The target was the KH type-2 domain of small ribosomal subunit protein uS3 from Methanospirillum hungatei JF-1.

Target sequence: VERHLGHELKRAGYGGMDLIRTPLGTQVTIFAEKPGIVIGKGGKVVRTLTQDLATTYGVESPQIEVQQVD

Starting antibody Fv, numbered sequentially along each chain: VH: QVQLQQSGPRLVRPSQTLSLTCAISGDSVSSSYIMWSWIRQSPSRGLEWLGRTYATGNRYDDYAVSVKSRITVNPDTSRNQFTLQLNSVTPEDTALYYCARVGFGPDDPPGAFDYWGQGTLVTVSS VL: QSALTQPASVSGSPGQSITISCTGTSSNIGDTDLVSWYQQHPDKAPKVLLYEVNKRPSGVSSRFSGSKSGNTASLTISGLQAEDQADYHCSSYDDDDEAVFGGGTKLTVL

Structure prediction before any mutation:
């Protein structure tokens, strides 16, 4: 998962991810220098990433949050 | 049941700062699936997007090039609201100002402003 | 100057179909599906009618449909009704991820 995100989000300045299992699913925090690129036009990139985490990587009920890093 | 309620003064003098508030109910300003925007409308320019805030975590703001040097959009999680500050206004800033959201969760319409405030007509005049 | 071009006005009679165009560039219309349409009645905020070119949010009548060909998106209203008289705006996103709008179209129902 993390290596895939590193490739897909290189233009955003991908800085890692953190996964926390919760009763409601999985909180996924994506760290990036440019959060706008992770989110994408109208939220489409992050929406697609959420689908990939659920279907391709089997992450249970993923919920993505994006945080800016330097 | 999401509602955006706007407030702020309707008359601002040239060179002053325009400040408007958008209070949110039924949603959280800090939602990781929502970007909060200000949009204005005038007869000469139609609808014009001004900027947005993604108020999750350490926050991310993005502003239209045309106003970038004068604008700030500030989220306030304790009051569940966000504000517009537009500095150094001129009569060309006279417009009907709206707050609006774009949600990108699984049930949200991607890219669309699906909830709007009621609008605040701001006149910039001496 | 609007980034997206719409006709200033269109008109139709009850029961007819009308189409409103929204023309941009390859970057803001042709190569993206993030095109939305809004209905705005006098003294009211815009209300989303369509998103992603042709999808309707819950509660929007199937009389409203959308399409896109080349750099032009279209809103079609079938079975025109008096309450459809309003301003209609298209929107998309430019290369800098800024939301951009058309100049708006006033629909008159005769």
């Amino acid at each position: 998962v993390e290596r895939h995100l590193g490739h897909e989000l290189k233009r955003a300045g991908y800085g890692g991810m953190d996964l926390i299992r919760t009763p409601l699913g999985t909180q996924v925090t994506i760290f990036a220098e440019k959060p706008g690129i992770v989110i994408g036009k109208g939220g489409k990139v992050v929406r697609t990433l959420t689908q990939d985490l659920a279907t391709t990587y089997g992450v249970e009920s993923p919920q993505i949050e994006v945080q800016q890093v330097d | 049941q999401v509602q955006l309620q706007q407030s702020g003064p309707r008359l601002v003098r040239p060179s002053q700062t325009l400040s408007l508030t958008c209070a949110i109910s039924g949603d959280s300003v800090s939602s990781s699936y929502i970007m909060w925007s200000w949009i204005r409308q005038s007869p000469s320019r139609g609808l014009e997007w001004l900027g947005r805030t993604y108020a999750t975590g350490n926050r991310y703001d993005d502003y239209a090039v045309s106003v970038k040097s004068r604008i700030t959009v500030n989220p306030d999680t304790s009051r569940n609201q966000f504000t517009l500050q537009l500095n150094s206004v001129t009569p060309e800033d006279t417009a009907l100002y709206y707050c609006a959201r774009v949600g990108f969760g699984p049930d949200d319409p991607p890219g669309a402003f699906d909830y709007w405030g009621q609008g605040t007509l701001v006149t910039v005049s001496s | 100057q609007s980034a997206l071009t719409q006709p200033a006005s269109v008109s139709g009679s009850p029961g007819q179909s009308i189409t409103i165009s929204c023309t941009g560039t390859s970057s803001n219309i042709g190569d993206t599906d993030l095109v939305s349409w809004y209905q705005q009645h006098p003294d009211k905020a815009p209300k989303v009618l369509l998103y992603e070119v042709n999808k309707r949010p819950s509660g929007v009548s199937s009389r409203f449909s959308g399409s896109k060909s080349g750099n032009t998106a279209s809103l079609t209203i079938s079975g025109l009704q008096a309450e459809d008289q309003a301003d209609y705006h298209c929107s998309s996103y430019d290369d800098d991820d800024e939301a951009v709008f058309g100049g708006g179209t006033k629909l008159t129902v005769l």

Every structure and ranking here came from prediction, and none was measured.

The first step combined heavy D108->Q with light D33->M. Heavy D108 had hydrogen-bonded through its backbone to target R47, while light D33 had no consistent partner. The variant ranked lower than the start, which remained the running best. It could not be placed reliably on the target, so contacts offered no explanation. Losing two negative charges near a lysine- and arginine-bearing surface may have mattered.

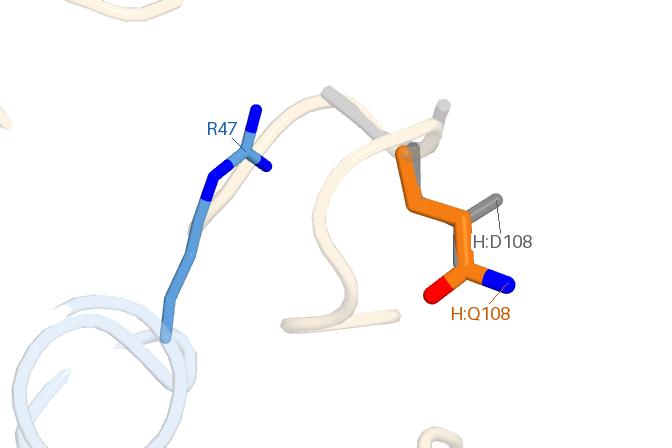
Heavy D108->Q near target R47, with the variant laid onto the earlier pose, the old side chain gray, the new one orange and the target blue. Throughout, dashed lines are the polar contacts of just the one model drawn; the text goes by what most predictions agree on, which may be fewer bonds.

Next came heavy G57->E with heavy N58->Y. The glycine had grazed target E65 and Q67, and the asparagine had rested against Q68, hydrogen-bonding to its backbone. The ranking hardly moved, and neither substitution was kept. The glutamate found no steady partner, while the tyrosine leaned on target Q67. Heavy M35 picked up target G42 and heavy S32 lost its bond to target I64, so gains and losses may have cancelled.

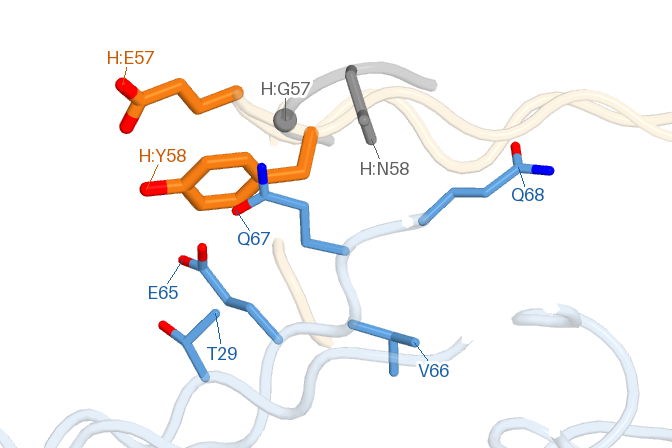
Heavy G57->E and N58->Y beside target E65, V66, Q67 and Q68.

Light S27->E replaced a serine that only brushed target K41. It came out about level with the running best. Despite its complementary charge, the glutamate also only brushed the lysine, apparently without forming a salt bridge.

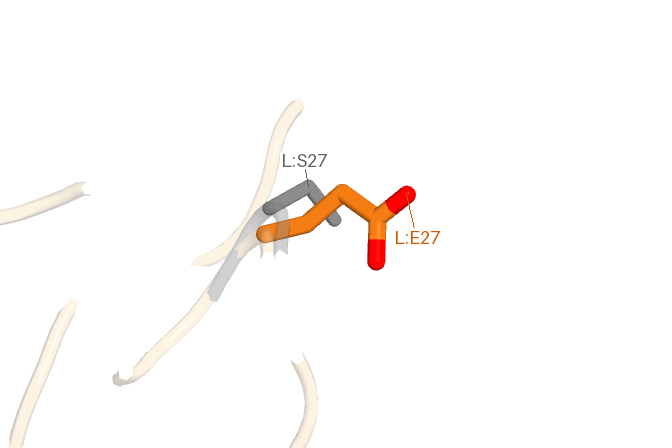
A close view of light S27->E.

Heavy T56->F enlarged a residue lying against target E65. Its rank was essentially unchanged. The ring lay against that same glutamate, and heavy S32 lost its bond to the target backbone. The extra bulk seemed to have found nothing new to cover.

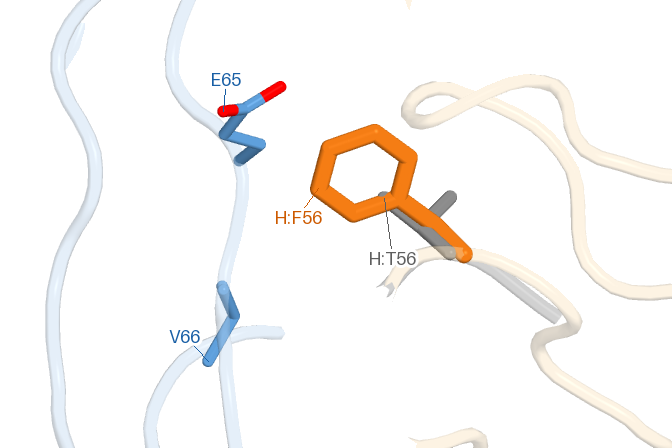
Heavy T56->F with target E65 and V66.

The following step paired heavy F104->Q and P106->E in CDR-H3. The phenylalanine had covered target I39, G43 and V46, and the proline's backbone had hydrogen-bonded to target R47. This variant ranked far lower. No dependable binding arrangement emerged. A polar side chain probably suited that nonpolar patch poorly, and losing proline may have loosened the loop, but the two effects could not be separated.

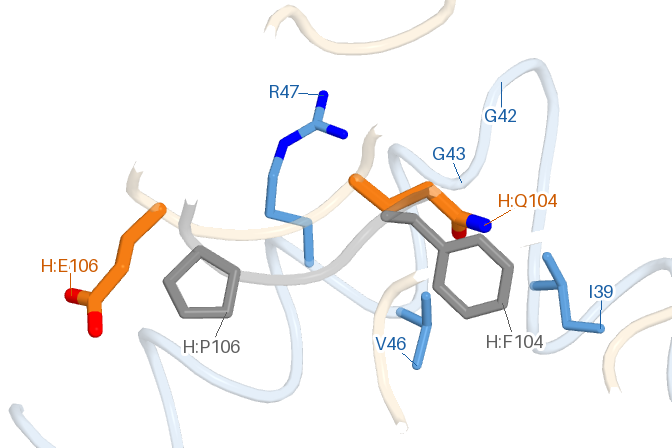
Heavy F104->Q and P106->E with target I39, G42, G43, V46 and R47.

Heavy Y60->F removed the hydroxyl from a ring touching target P35 and G36. The result was a near tie, leaving the running best in place. Phenylalanine kept both contacts and added target I39, suggesting that the hydroxyl contributed little in this pose.

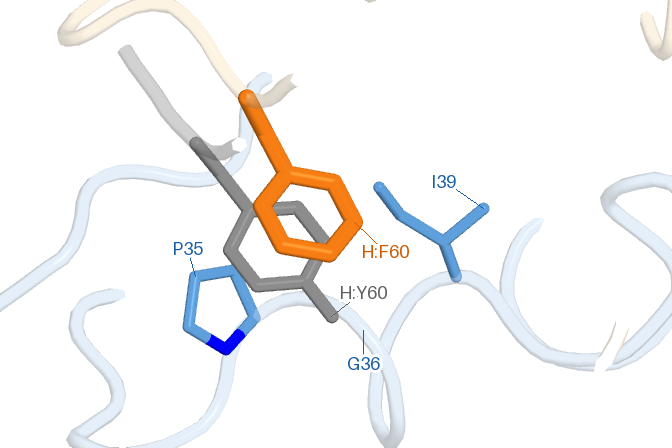
Heavy Y60->F beside target P35, G36 and I39.

Heavy G57->H returned to the glycine at the fringe of target E65 and Q67. It ranked about the same and was not carried forward. Histidine settled against Q67, but covering a polar side chain at the edge presumably added little.

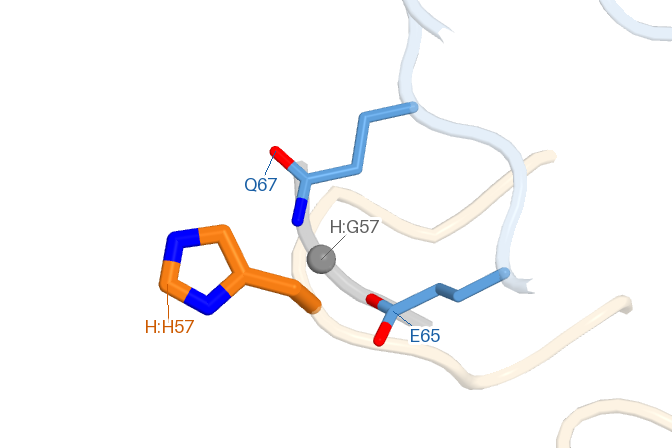
Heavy G57->H near target E65 and Q67.

Then heavy F104->R arrived with heavy P110->Y, replacing the ring over target I39, G43 and V46 and a proline resting on target R47. The pair ranked far lower than the running best. Its placement was too uncertain to read contacts from. Arginine would have brought positive charge to a nonpolar patch flanked by basic residues. Both replacements of heavy F104 were consistent with a need for a hydrophobic group, although each came with the loss of a proline.

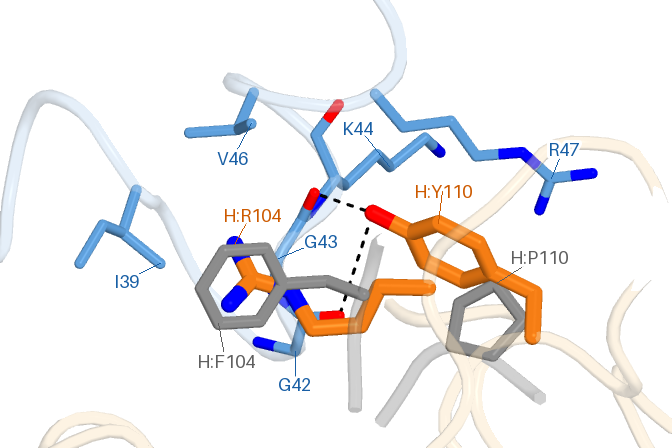
Heavy F104->R and P110->Y among target I39, G43, K44, V46 and R47.

Another step combined heavy T56->L and N58->S in CDR-H2, where threonine had touched target E65 and asparagine had bonded to the backbone of target Q68. This design ranked far higher and became the running best.

Leucine nestled against target I39, V46 and I64, and its backbone hydrogen-bonded to that of target V66, which the serine merely grazed. The neighbors shifted too. Heavy Y33 gained packing and a hydrogen bond with target T50, and heavy Y60 bonded to the V66 backbone while leaving target G36. Heavy S32 lost its bond to target I64, and heavy M35 left target I39. Burying leucine while pairing with a target strand was a plausible explanation, though the serine may have helped permit that arrangement.

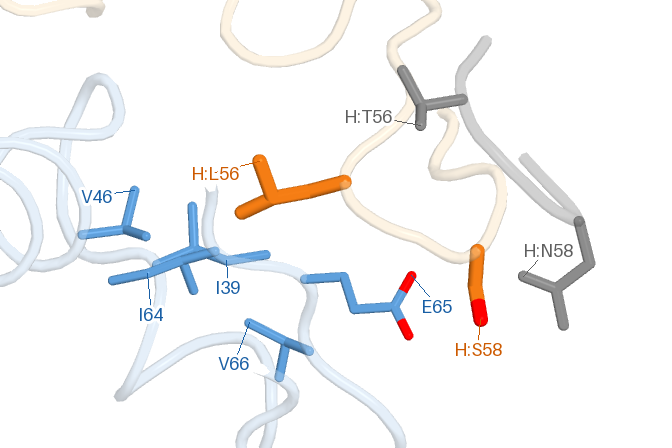
Heavy T56->L and N58->S with target I39, V46, I64, E65 and V66, the old binder laid onto the new pose.

On that background, heavy M35->F changed a methionine that now lay against target G42. The variant ranked higher and took over as the running best. The ring spanned target G42 and G43, probably because glycines leave backbone exposed for a flat side chain to cover. Heavy P106 also reached target T50 and Q51, and the backbone of light Y93 bonded to target K41, although light E52 lost a salt bridge to target K44.

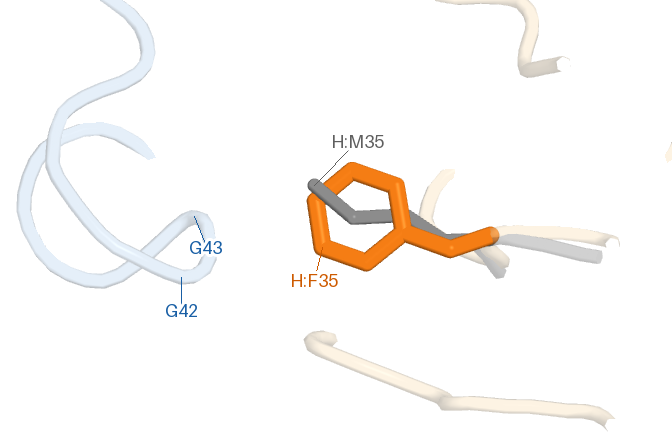
Heavy M35->F against target G42 and G43.

Heavy A55->R altered a residue with no consistent target contact. It ranked higher, and the arginine joined the running best. It had no steady partner either, but salt bridges appeared between light E52 and target K44 and between light D95 and target K41. The effect was presumably indirect, and the contacts did not show how it arose.

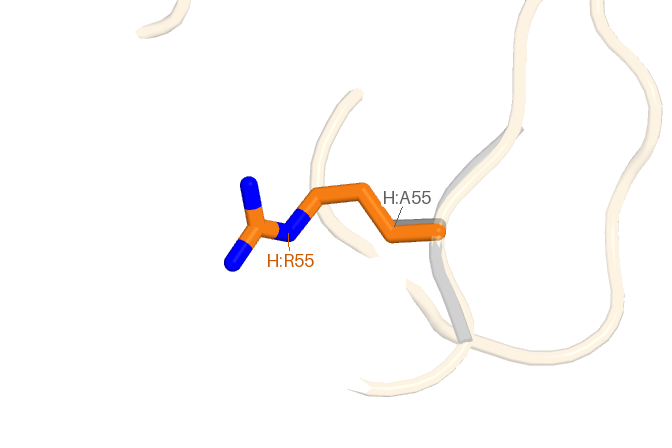
A close view of heavy A55->R.

Heavy L56->F replaced the leucine that touched target I39 and V46 and paired with the backbone of target V66. The design ranked far lower, so leucine stayed. Phenylalanine preserved those interactions and also pressed on target I64, E65 and V66, so lost contacts could not explain the drop. Perhaps the ring crowded the site. That would fit its earlier tie with threonine, when position 56 lay against E65, outside the hydrophobic patch.

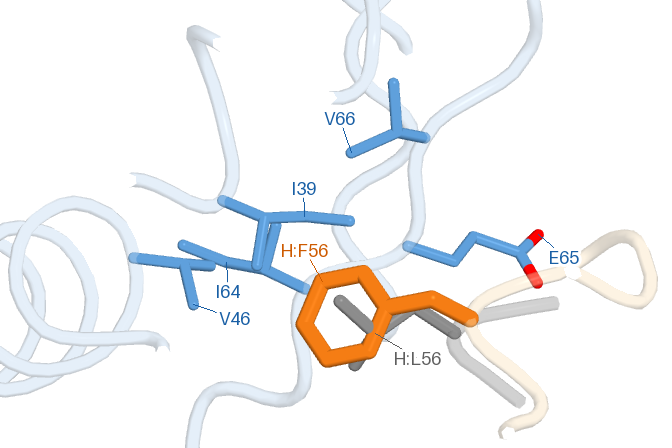
Heavy L56->F among target I39, V46, I64, E65 and V66.

Heavy F35->L was then tried with heavy P106->G. The ring had covered target G42 and G43, while the proline had touched target T50 and Q51 and bonded through its backbone to R47. Together they ranked lower and were dropped. Leucine reached target I39 and G42 but not G43, and glycine held no steady contact. Some heavy-chain contacts formed elsewhere, but light D95 lost its salt bridge to target K41 and light D97 its bond to target G42. Poorer coverage of the glycines, a floppier CDR-H3, or both could have been responsible.

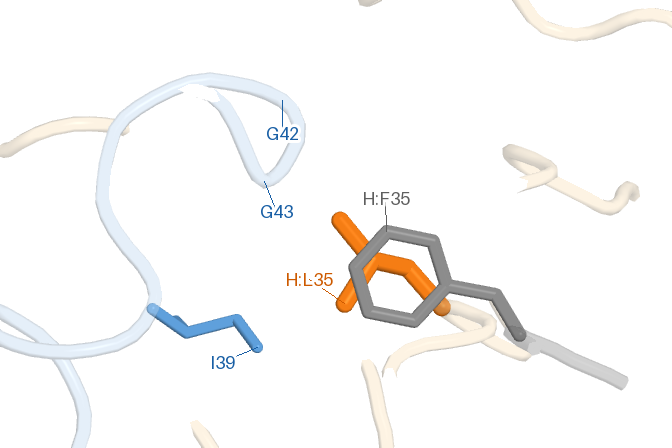
Heavy F35->L with target I39, G42 and G43.

Heavy G105->D added a side chain where the backbone hydrogen-bonded to target R47. The rank held roughly steady, and the running best kept its glycine. Aspartate made the same bond without adding a salt bridge, suggesting that the backbone did the work here.

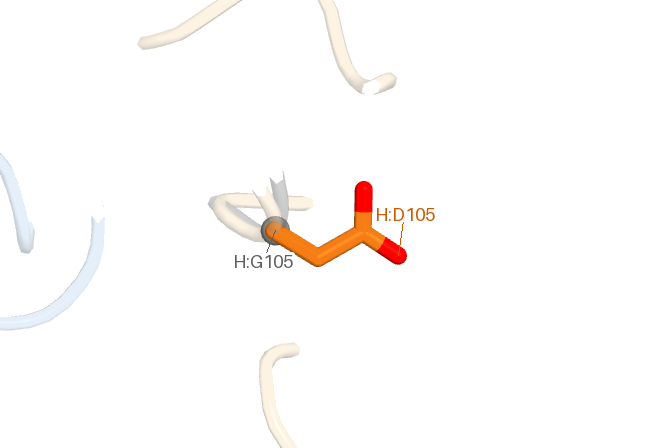
A close view of heavy G105->D.

Heavy L56->I swapped in an isomer of the leucine lying on target I39 and V46 and bonded to V66. Isoleucine ranked lower. It kept those interactions and added packing against target I64, E65 and V66. However, heavy Y33 lost its hold on target T50, and heavy Y60 left target I39 while gaining a bond to the Q68 backbone. Branching next to the backbone, as threonine also does, may have fitted less well and displaced the neighbors.

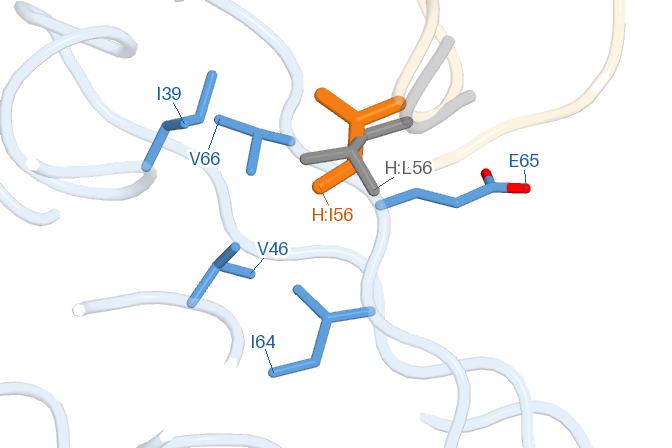
Heavy L56->I among target I39, V46, I64, E65 and V66.

The best design overall therefore carried heavy M35->F, A55->R, T56->L and N58->S. It ranked far higher than the start, and its interface was predicted with confidence.

Its sequence: VH: QVQLQQSGPRLVRPSQTLSLTCAISGDSVSSSYIFWSWIRQSPSRGLEWLGRTYRLGSRYDDYAVSVKSRITVNPDTSRNQFTLQLNSVTPEDTALYYCARVGFGPDDPPGAFDYWGQGTLVTVSS VL: QSALTQPASVSGSPGQSITISCTGTSSNIGDTDLVSWYQQHPDKAPKVLLYEVNKRPSGVSSRFSGSKSGNTASLTISGLQAEDQADYHCSSYDDDDEAVFGGGTKLTVL

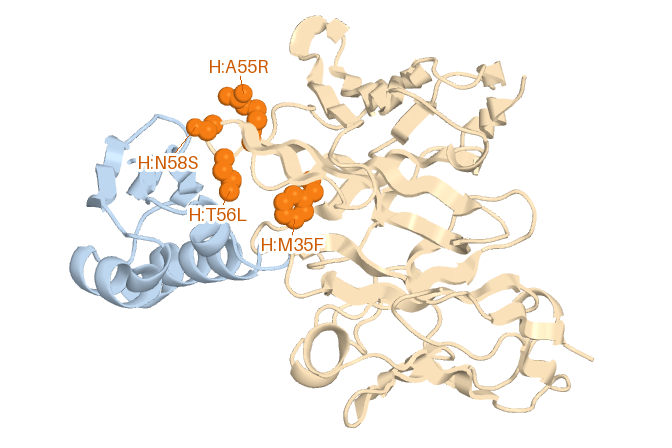
The whole final complex, with the target pale blue, the binder pale orange and the side chains that differ from the start as orange spheres.

So what did this target want from a binder? The predictions favored well-fitted hydrophobic groups at the center: leucine at heavy 56 against target I39 and V46, with its backbone paired to V66, and phenylalanines at heavy 35 and 104 over target G42, G43 and V46. Serine at heavy 58 accompanied the leucine, and arginine at heavy 55 was favored without a steady contact of its own. Heavy Y33 and Y60 combined ring packing with hydrogen bonds, so the early tolerance for phenylalanine at heavy 60 might not hold in the final pose.

Around that center, the favored design held target R47 with the backbone of heavy G105, P106 and D108, and met target K44 and K41 with the acidic light E52 and D95. The predictions argued against phenylalanine or isoleucine in place of heavy L56. Less certainly, since those substitutions came in pairs, they also argued against polar residues at heavy 104, removing the CDR-H3 prolines at 106 and 110, and giving up the aspartates at heavy 108 and light 33. Extra bulk or charge at heavy 57 and light 27 made little difference, and touching more of the target did not by itself make a design rank higher.